# Shaping a nanobody against a DUF1819 protein

The target was a DUF1819 domain-containing protein from Flavobacteriales: MVVEKKYKFSFTAASLRTKDLVTVALRKSSKNSDDLELVLGNGKSATGKRLLLELNNWIGTLTKHQINVLQNGSFKSQNEIAFLAVCKYFDFIRDFVIEVIREKYMVFDYELTDGDYLSFFRRKTEFHPEMESLTEITQKKIKQVTFKMLEQAGIINNVKSRIIQPQLLESDTLKVIIEDNPELLKVFLYSDIDIQRLQEAYE

The starting binder was a 117-residue nanobody: EVQLVESGGGLVQPGRSLTLSCAASGSTFGNYHMGWYRQAPGKQRELVAAIRLFTPNYADSVKGRFTISRDNAKNSIYLQMNSLRPEDTALYYCARSKPNSTGFDYWGQGTQVTVSS

Co-folded model of the target and the binder:
Amino acid sequence: MVVEKKYKFSFTAASLRTKDLVTVALRKSSKNSDDLELVLGNGKSATGKRLLLELNNWIGTLTKHQINVLQNGSFKSQNEIAFLAVCKYFDFIRDFVIEVIREKYMVFDYELTDGDYLSFFRRKTEFHPEMESLTEITQKKIKQVTFKMLEQAGIINNVKSRIIQPQLLESDTLKVIIEDNPELLKVFLYSDIDIQRLQEAYE
Amino acid sequence: EVQLVESGGGLVQPGRSLTLSCAASGSTFGNYHMGWYRQAPGKQRELVAAIRLFTPNYADSVKGRFTISRDNAKNSIYLQMNSLRPEDTALYYCARSKPNSTGFDYWGQGTQVTVSS
Repeated sequence: MVVEKKYKFSFTAASLRTKDLVTVALRKSSKNSDDLELVLGNGKSATGKRLLLELNNWIGTLTKHQINVLQNGSFKSQNEIAFLAVCKYFDFIRDFVIEVIREKYMVFDYELTDGDYLSFFRRKTEFHPEMESLTEITQKKIKQVTFKMLEQAGIINNVKSRIIQPQLLESDTLKVIIEDNPELLKVFLYSDIDIQRLQEAYE
Repeated sequence: EVQLVESGGGLVQPGRSLTLSCAASGSTFGNYHMGWYRQAPGKQRELVAAIRLFTPNYADSVKGRFTISRDNAKNSIYLQMNSLRPEDTALYYCARSKPNSTGFDYWGQGTQVTVSS
């Protein structure tokens, strides 16, 4: 019987938060984490503490070179690395992008529907028993923030029309993903052929 | 301003081959979504083939016979058309997407392909 890794849904408390993630990455060696907690929480220490822990977990998925792009890249590159971190940390987001969005994108089917999401959610519930205990309120929040993060990452144009967008990664982002694991390009909708050709160009 | 210029059309016998070319001027193709459409008299324009980066997609009616390719150094895309049939007779258009769009918004004037015995 398949016992799949539990899905985490703590992204519902954060959304993508690219600028906050950059701030945390730049101040990683800071001796005074209380300043970060207050900044992140808009003066609320408990809120900031939870967010700082979450963002440190996301940064923890990144290689040294990916962290460097997050610290020093353009906003576009920083946003790409932020979404990479979300997909590396949250299997639910990664699976939705790769199994649903990428598959539709590859066959030029660009409208991401409520049915696409609901079918995916039901299918994953069979292999992730923790999803069976989610309340309707929590399920609605998961959906809402999932689409918000896809909008923030530029995977879709907006949460209303949900049109899947071309992914033209910056060269610094491409390089640090390929040197880590080229299969991660799938979360940016790259086909197997694209990944093979890009990997050859960077080797 | 982008200008798309098709070439390579002509009159050919069924079973023969043609290669269409589309060159862009005014900007690079880069990573834009590019495609070939065709329109037969009295019919709607239809997608023949499209390519994103290196990933092609084809209409069912041309799979296995047509191949789209891209040469970014020459700022060009190509359509290799093998085993041509009379129903492939159409005006063939090159198209390019807008930046950050899946829709095709820039079109060439077209090149005529006529397949008849």

The target site combined an aromatic patch (Tyr105, Phe108, Tyr110), a loop spanning Ile163 to Leu168, and a stretch around Asp194. The nanobody approached it mainly through CDR2, its second binding loop. Numbering is sequential along each chain, without an antibody scheme. Here, residues up to 104 are the binder's, and those from 105 onward are the target's.

All structures and binding outcomes were computed, and none were measured. Each mutant was built from the best design so far, called the parent sequence, and compared with it.

## 1. Asn31Ser/Arg52Tyr/Phe54Pro/Asn57Asp

The binder's Arg52 had hydrogen-bonded to target Tyr105 and Tyr110, and the Phe54 backbone to Asp194. Asn31 had touched Leu168, and Asn57 had touched Phe108. Should these replacements be made, the prediction ran, recognition would deteriorate. No reliable pose emerged. Proline lacks a backbone NH and tyrosine cannot reproduce arginine's bonding, so either may have contributed.

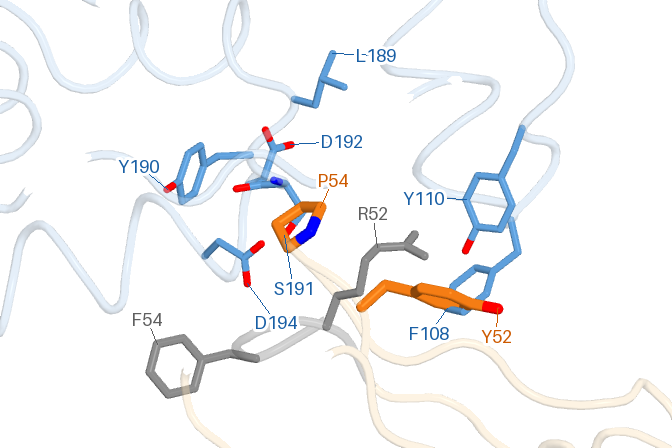
Arg52Tyr/Phe54Pro on the parent's pose near Phe108, Tyr110 and Asp194, with old side chains gray, new ones orange and target residues blue. Dashes in these pictures mark polar contacts in a single prediction; the text goes by what most predictions agree on, which may be fewer bonds.

## 2. Asn31Ser/Asn57Gly

These asparagines had rested against target Leu168 and Phe108, respectively. With the smaller residues installed, the binder was predicted to be about equivalent, and the parent sequence stayed. Both contacts became marginal, suggesting that neither asparagine contributed much.

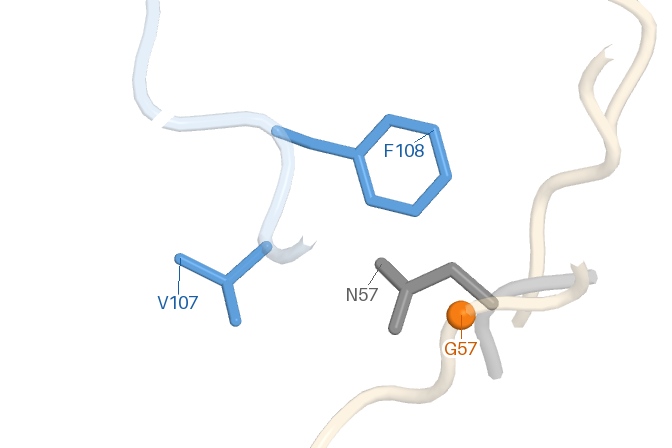
Asn57Gly beside target Val107 and Phe108.

## 3. Thr55Gln/Asn57Lys/Asn100Tyr/Thr102Val

Thr55 had hydrogen-bonded to target Ser191 and Asp194. Asn57 had met Phe108, Thr102 had met Tyr110, and Asn100 had grazed Gln165 and Pro166. The set was predicted to be detrimental to binding. The complex became uncertain, possibly because the longer glutamine could not preserve threonine's hydrogen bonds.

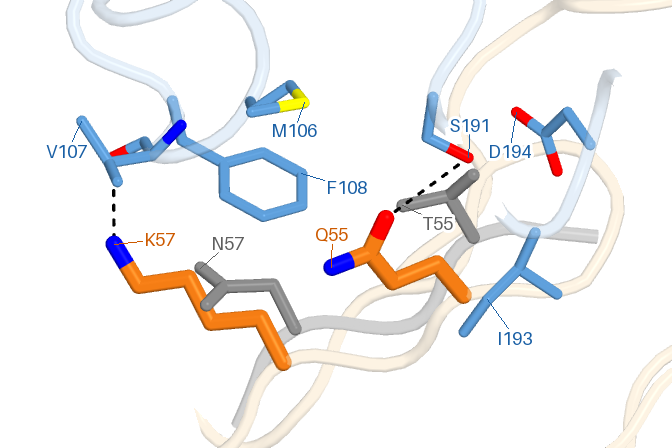
Thr55Gln/Asn57Lys near target Phe108, Ser191 and Asp194.

## 4. Asn31His/Arg52Lys

Asn31 had contacted target Leu168, while Arg52 had lain against Tyr105 and Phe108. Were both replaced, recognition was expected to decline. The mutant found no convincing pose. Lysine keeps the charge but lacks arginine's flat, multiply bonding tip, a plausible cause, although histidine could also have interfered.

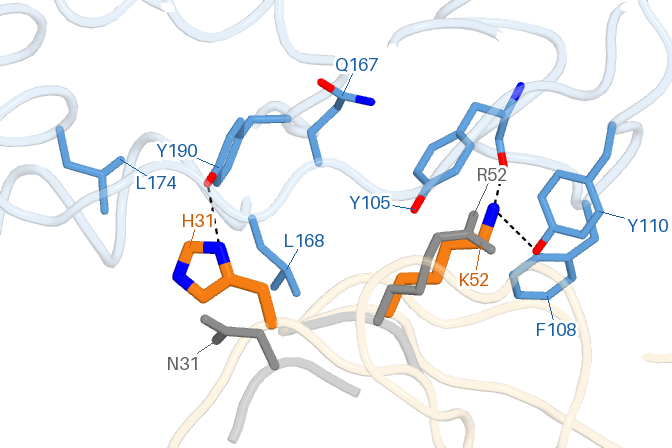
Asn31His/Arg52Lys with target Tyr105, Phe108, Tyr110 and Leu168.

## 5. Thr102Pro/Gly103Phe

In CDR3, Thr102 had touched target Tyr110, and Gly103 had lacked a lasting partner. With this pair installed, the binder was predicted to be superior, and it became the parent sequence. Pro102 met Tyr110 and Pro166, while Phe103 reached Tyr110 and Ile163. Added nonpolar contact and a stiffer loop probably helped, though the two contributions could not be separated.

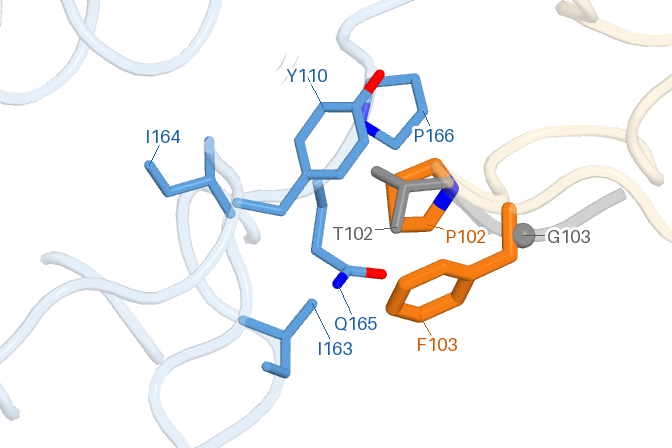
Thr102Pro/Gly103Phe beside target Tyr110, Ile163 and Pro166.

## 6. Ala50Leu/Leu53Ile/Phe54Ile/Pro102Asp

Ala50 had touched target Phe108, Leu53 and Phe54 had both met Asp194, and Pro102 had met Tyr110 and Pro166. Relative to the parent sequence, the combination was computed to be highly detrimental to binding. No dependable pose remained. Crowding at Phe108 or charge beside nonpolar rings might explain it.

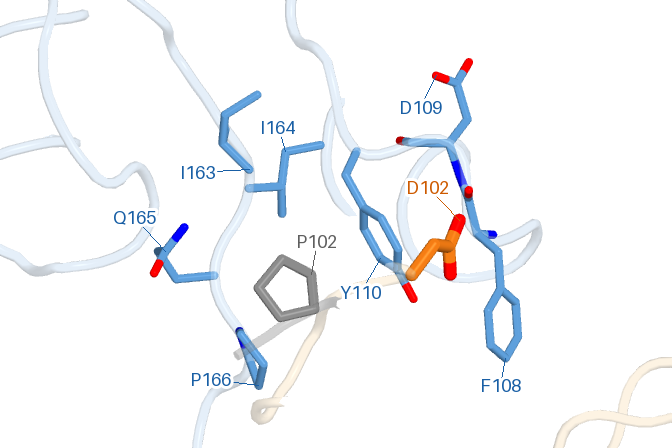
Pro102Asp on the parent's pose near target Tyr110 and Pro166.

## 7. Asn31Trp/His33Met/Phe54Ala/Pro102Phe

Asn31 had contacted target Leu168, and His33 had brushed Phe108 and Tyr110. Phe54 had leaned on Asp194 and Arg197, and Pro102 on Tyr110 and Pro166. Should all four change, recognition was expected to deteriorate sharply. The binding mode was unresolved. Losing the Phe54 ring or adding bulky tryptophan could have mattered, but neither was isolated.

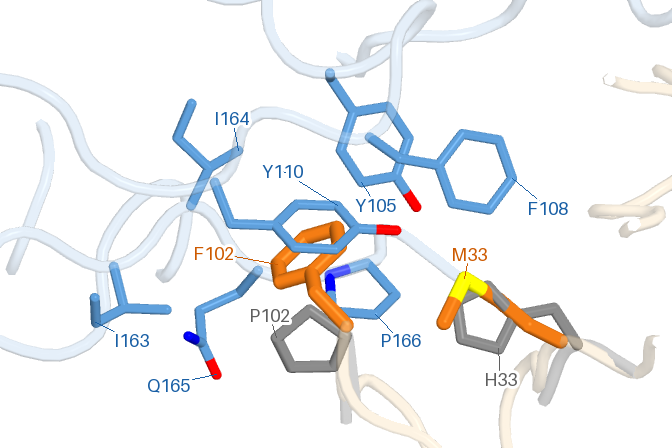
His33Met/Pro102Phe on the parent's pose near target Phe108, Tyr110 and Pro166.

## 8. Gly30Met/Arg52Gly

Gly30 had only skimmed target Leu168, whereas Arg52 had engaged the whole aromatic patch. With these replacements installed, the binder was predicted to be far inferior. It could not be placed reliably, most likely because glycine removed arginine's side-chain hydrogen bonds and packing together.

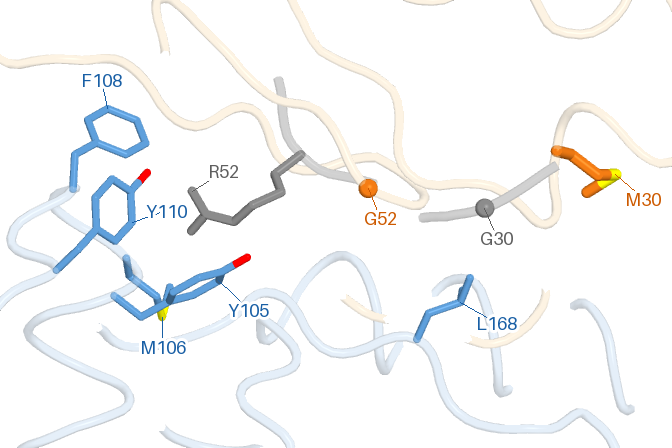
Gly30Met/Arg52Gly with target Tyr105, Phe108, Tyr110 and Leu168.

## 9. Pro102Glu

Pro102 had nestled against target Tyr110 and Pro166. Glutamate was predicted to be strongly detrimental to binding. This lone replacement left no trustworthy pose, suggesting that the nonpolar surface disfavored a negative charge, perhaps compounded by a looser loop.

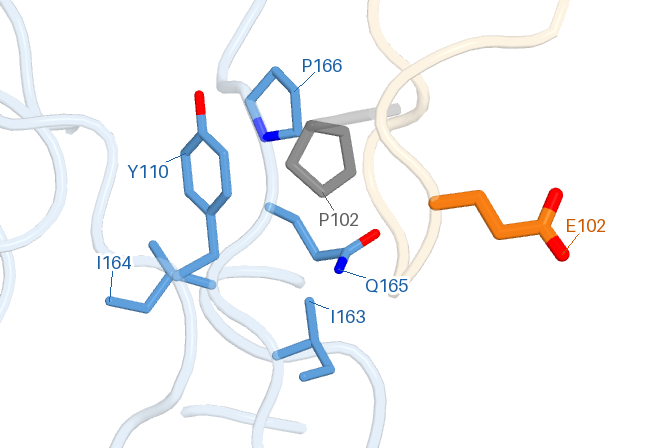
Pro102Glu on the parent's pose near target Tyr110 and Pro166.

## 10. Pro102Phe

The same proline, beside target Tyr110 and Pro166, now became an aromatic residue. Were this replacement made, recognition was expected to improve, so it entered the parent sequence. Phe102 kept both partners and added Tyr105 and Gln165. That broader coverage apparently outweighed losing an Arg52 hydrogen bond to Tyr105, Phe54's packing against Asp194 and Phe103's against Ile163.

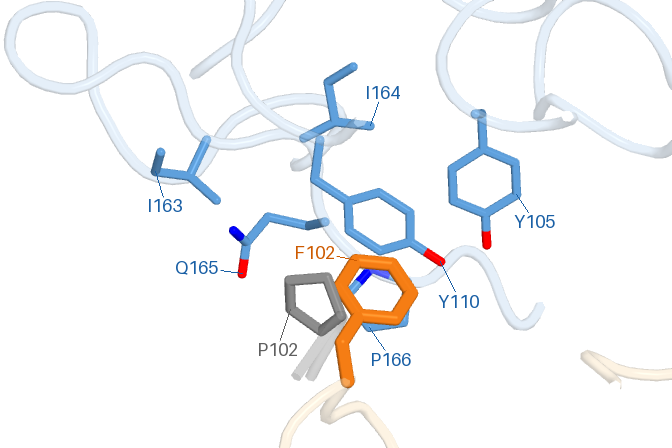
Pro102Phe among target Tyr105, Tyr110, Gln165 and Pro166.

## 11. Phe29Ser/Gly30Ser/Asn57Tyr/Phe102Pro

Phe29 and Gly30 had made no consistent target contact. Asn57 had touched Phe108, and Phe102 had spanned Tyr105, Tyr110, Gln165 and Pro166. With all four replacements installed, the binder was predicted to be far superior, and it became the parent sequence.

Tyr57 covered target Val107 and Phe108, while Pro102 met Tyr110, Ile163 and Pro166. Framework Leu47 joined in at Phe108, and Arg52 and Phe54 recovered their lost contacts. Better enclosure of Phe108 is an attractive explanation, but tyrosine was never tested alone. The serines remained off the interface, so any effect of theirs was presumably indirect.

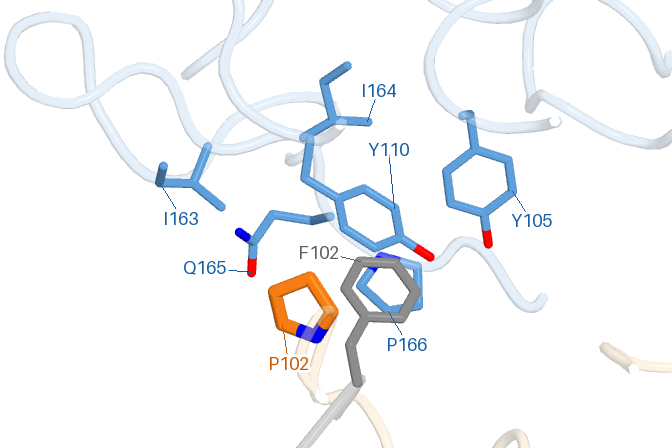
Phe102Pro beside target Tyr110, Ile163 and Pro166.

## 12. His33Glu/Tyr57Gln/Ser101Asn/Pro102Ser

His33 and Tyr57 had pressed against target Phe108, Ser101 had grazed Pro166, and Pro102 had met Tyr110, Ile163 and Pro166. The set was computed to be severely detrimental to binding. No clear pose survived, perhaps because polar side chains suited these hydrophobic surfaces poorly.

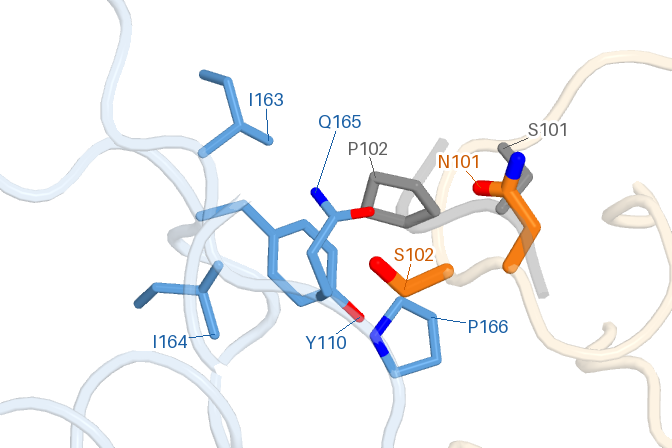
Ser101Asn/Pro102Ser on the parent's pose near target Tyr110, Ile163 and Pro166.

## 13. His33Leu/Asn100Tyr

His33 had contacted target Phe108, and Asn100 had scarcely reached Pro166. Should both be replaced, recognition was expected to worsen. Leu33 kept Phe108, Tyr100 reached Leu168, and Phe54 gained Leu198. Pro102 lost Ile163 but formed a backbone hydrogen bond to Tyr110. These contacts did not readily explain the decline.

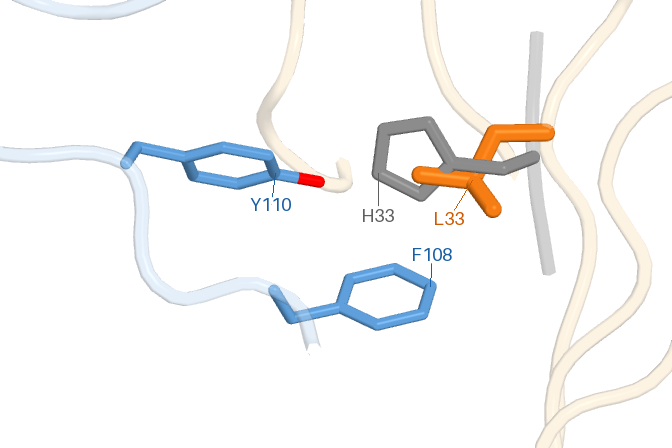
His33Leu beside target Phe108 and Tyr110.

## 14. Arg52Tyr/Pro56Asn

Arg52 had hydrogen-bonded to target Tyr105 and Tyr110, while Pro56 had brushed Ile193. With this pair installed, the binder was predicted to be much inferior. Like every mutant lacking Arg52, it had no reliable pose, which implicated the arginine without isolating it.

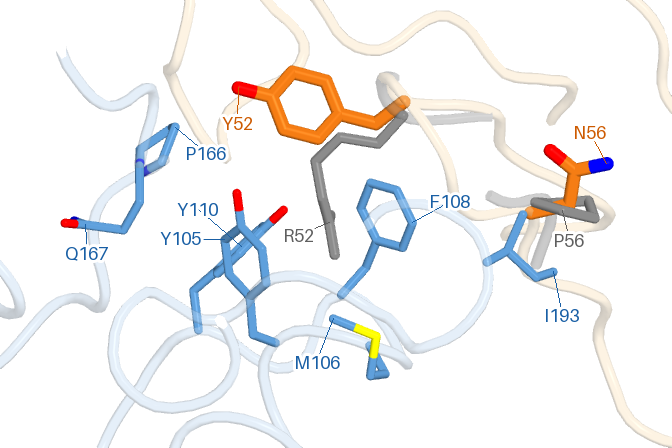
Arg52Tyr/Pro56Asn on the parent's pose near target Tyr105, Tyr110 and Ile193.

## 15. Ala50Gly/Phe54Ile/Ser101Thr/Pro102Val

Ala50 had touched target Phe108, and Phe54 had met Asp194 and Arg197. Ser101 had skirted Pro166, where Pro102 sat more closely. The combination was predicted to be very detrimental to binding. Its placement was uncertain. Isoleucine, threonine and valine all branch next to the backbone and may have distorted the loops.

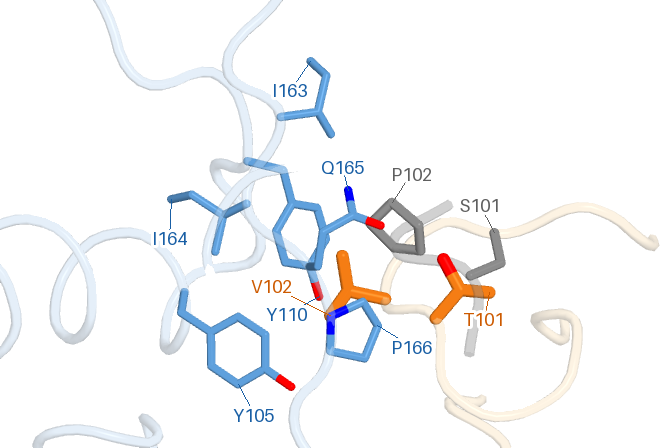
Ser101Thr/Pro102Val on the parent's pose near target Tyr110, Ile163 and Pro166.

## 16. His33Leu/Leu53Arg

His33 had rested on target Phe108, and Leu53 on Tyr190 and Asp194. Were both replaced, recognition was expected to continue about unaltered, and the parent sequence stayed. Both positions kept their partners, and Arg53 added a salt bridge to Asp194 and a hydrogen bond to the Gln167 backbone. CDR3 gained contacts with Tyr110, though Pro102 lost Ile163. The cost of stripping water from charged groups, or of Leu33, may have offset the gains.

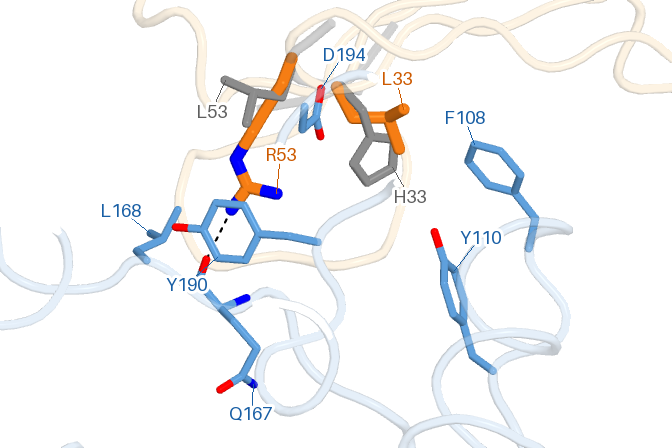
His33Leu/Leu53Arg with target Phe108, Gln167, Tyr190 and Asp194.

## What this target wants from a binder

The best design was mutant 11, carrying Phe29Ser/Gly30Ser/Asn57Tyr/Thr102Pro/Gly103Phe relative to the start and predicted to bind far better: EVQLVESGGGLVQPGRSLTLSCAASGSTSSNYHMGWYRQAPGKQRELVAAIRLFTPYYADSVKGRFTISRDNAKNSIYLQMNSLRPEDTALYYCARSKPNSPFFDYWGQGTQVTVSS

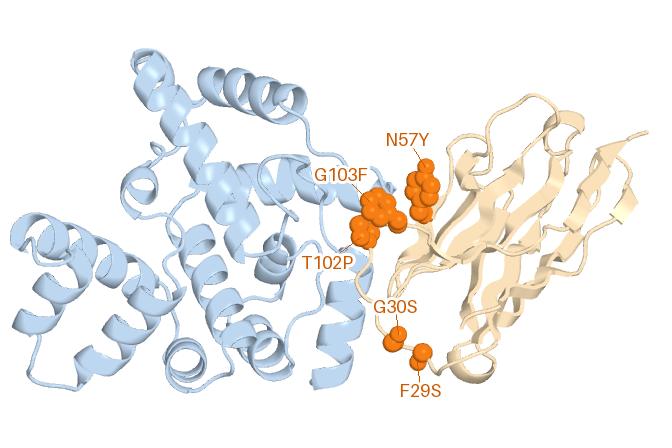
The final complex, with the target pale blue, the binder pale orange and side chains differing from the start as orange spheres.

The predictions favored a hydrogen-bonded CDR2 core, with Arg52 holding target Tyr105 and Tyr110, Thr55 holding Ser191 and Asp194, and the Phe54 backbone also engaging Asp194. Around it they favored nonpolar packing. His33, Leu47, Ala50, Tyr57 and Phe104 surrounded target Phe108, while Phe103 met Ile163. Position 102 suited proline or phenylalanine against Tyr110 and Pro166.

The clearest thing to avoid was negative charge at binder position 102. Mutants replacing Arg52, Phe54 or Thr55 also fared poorly, though always alongside other changes. Extra contacts, even a salt bridge, did not guarantee stronger predicted binding.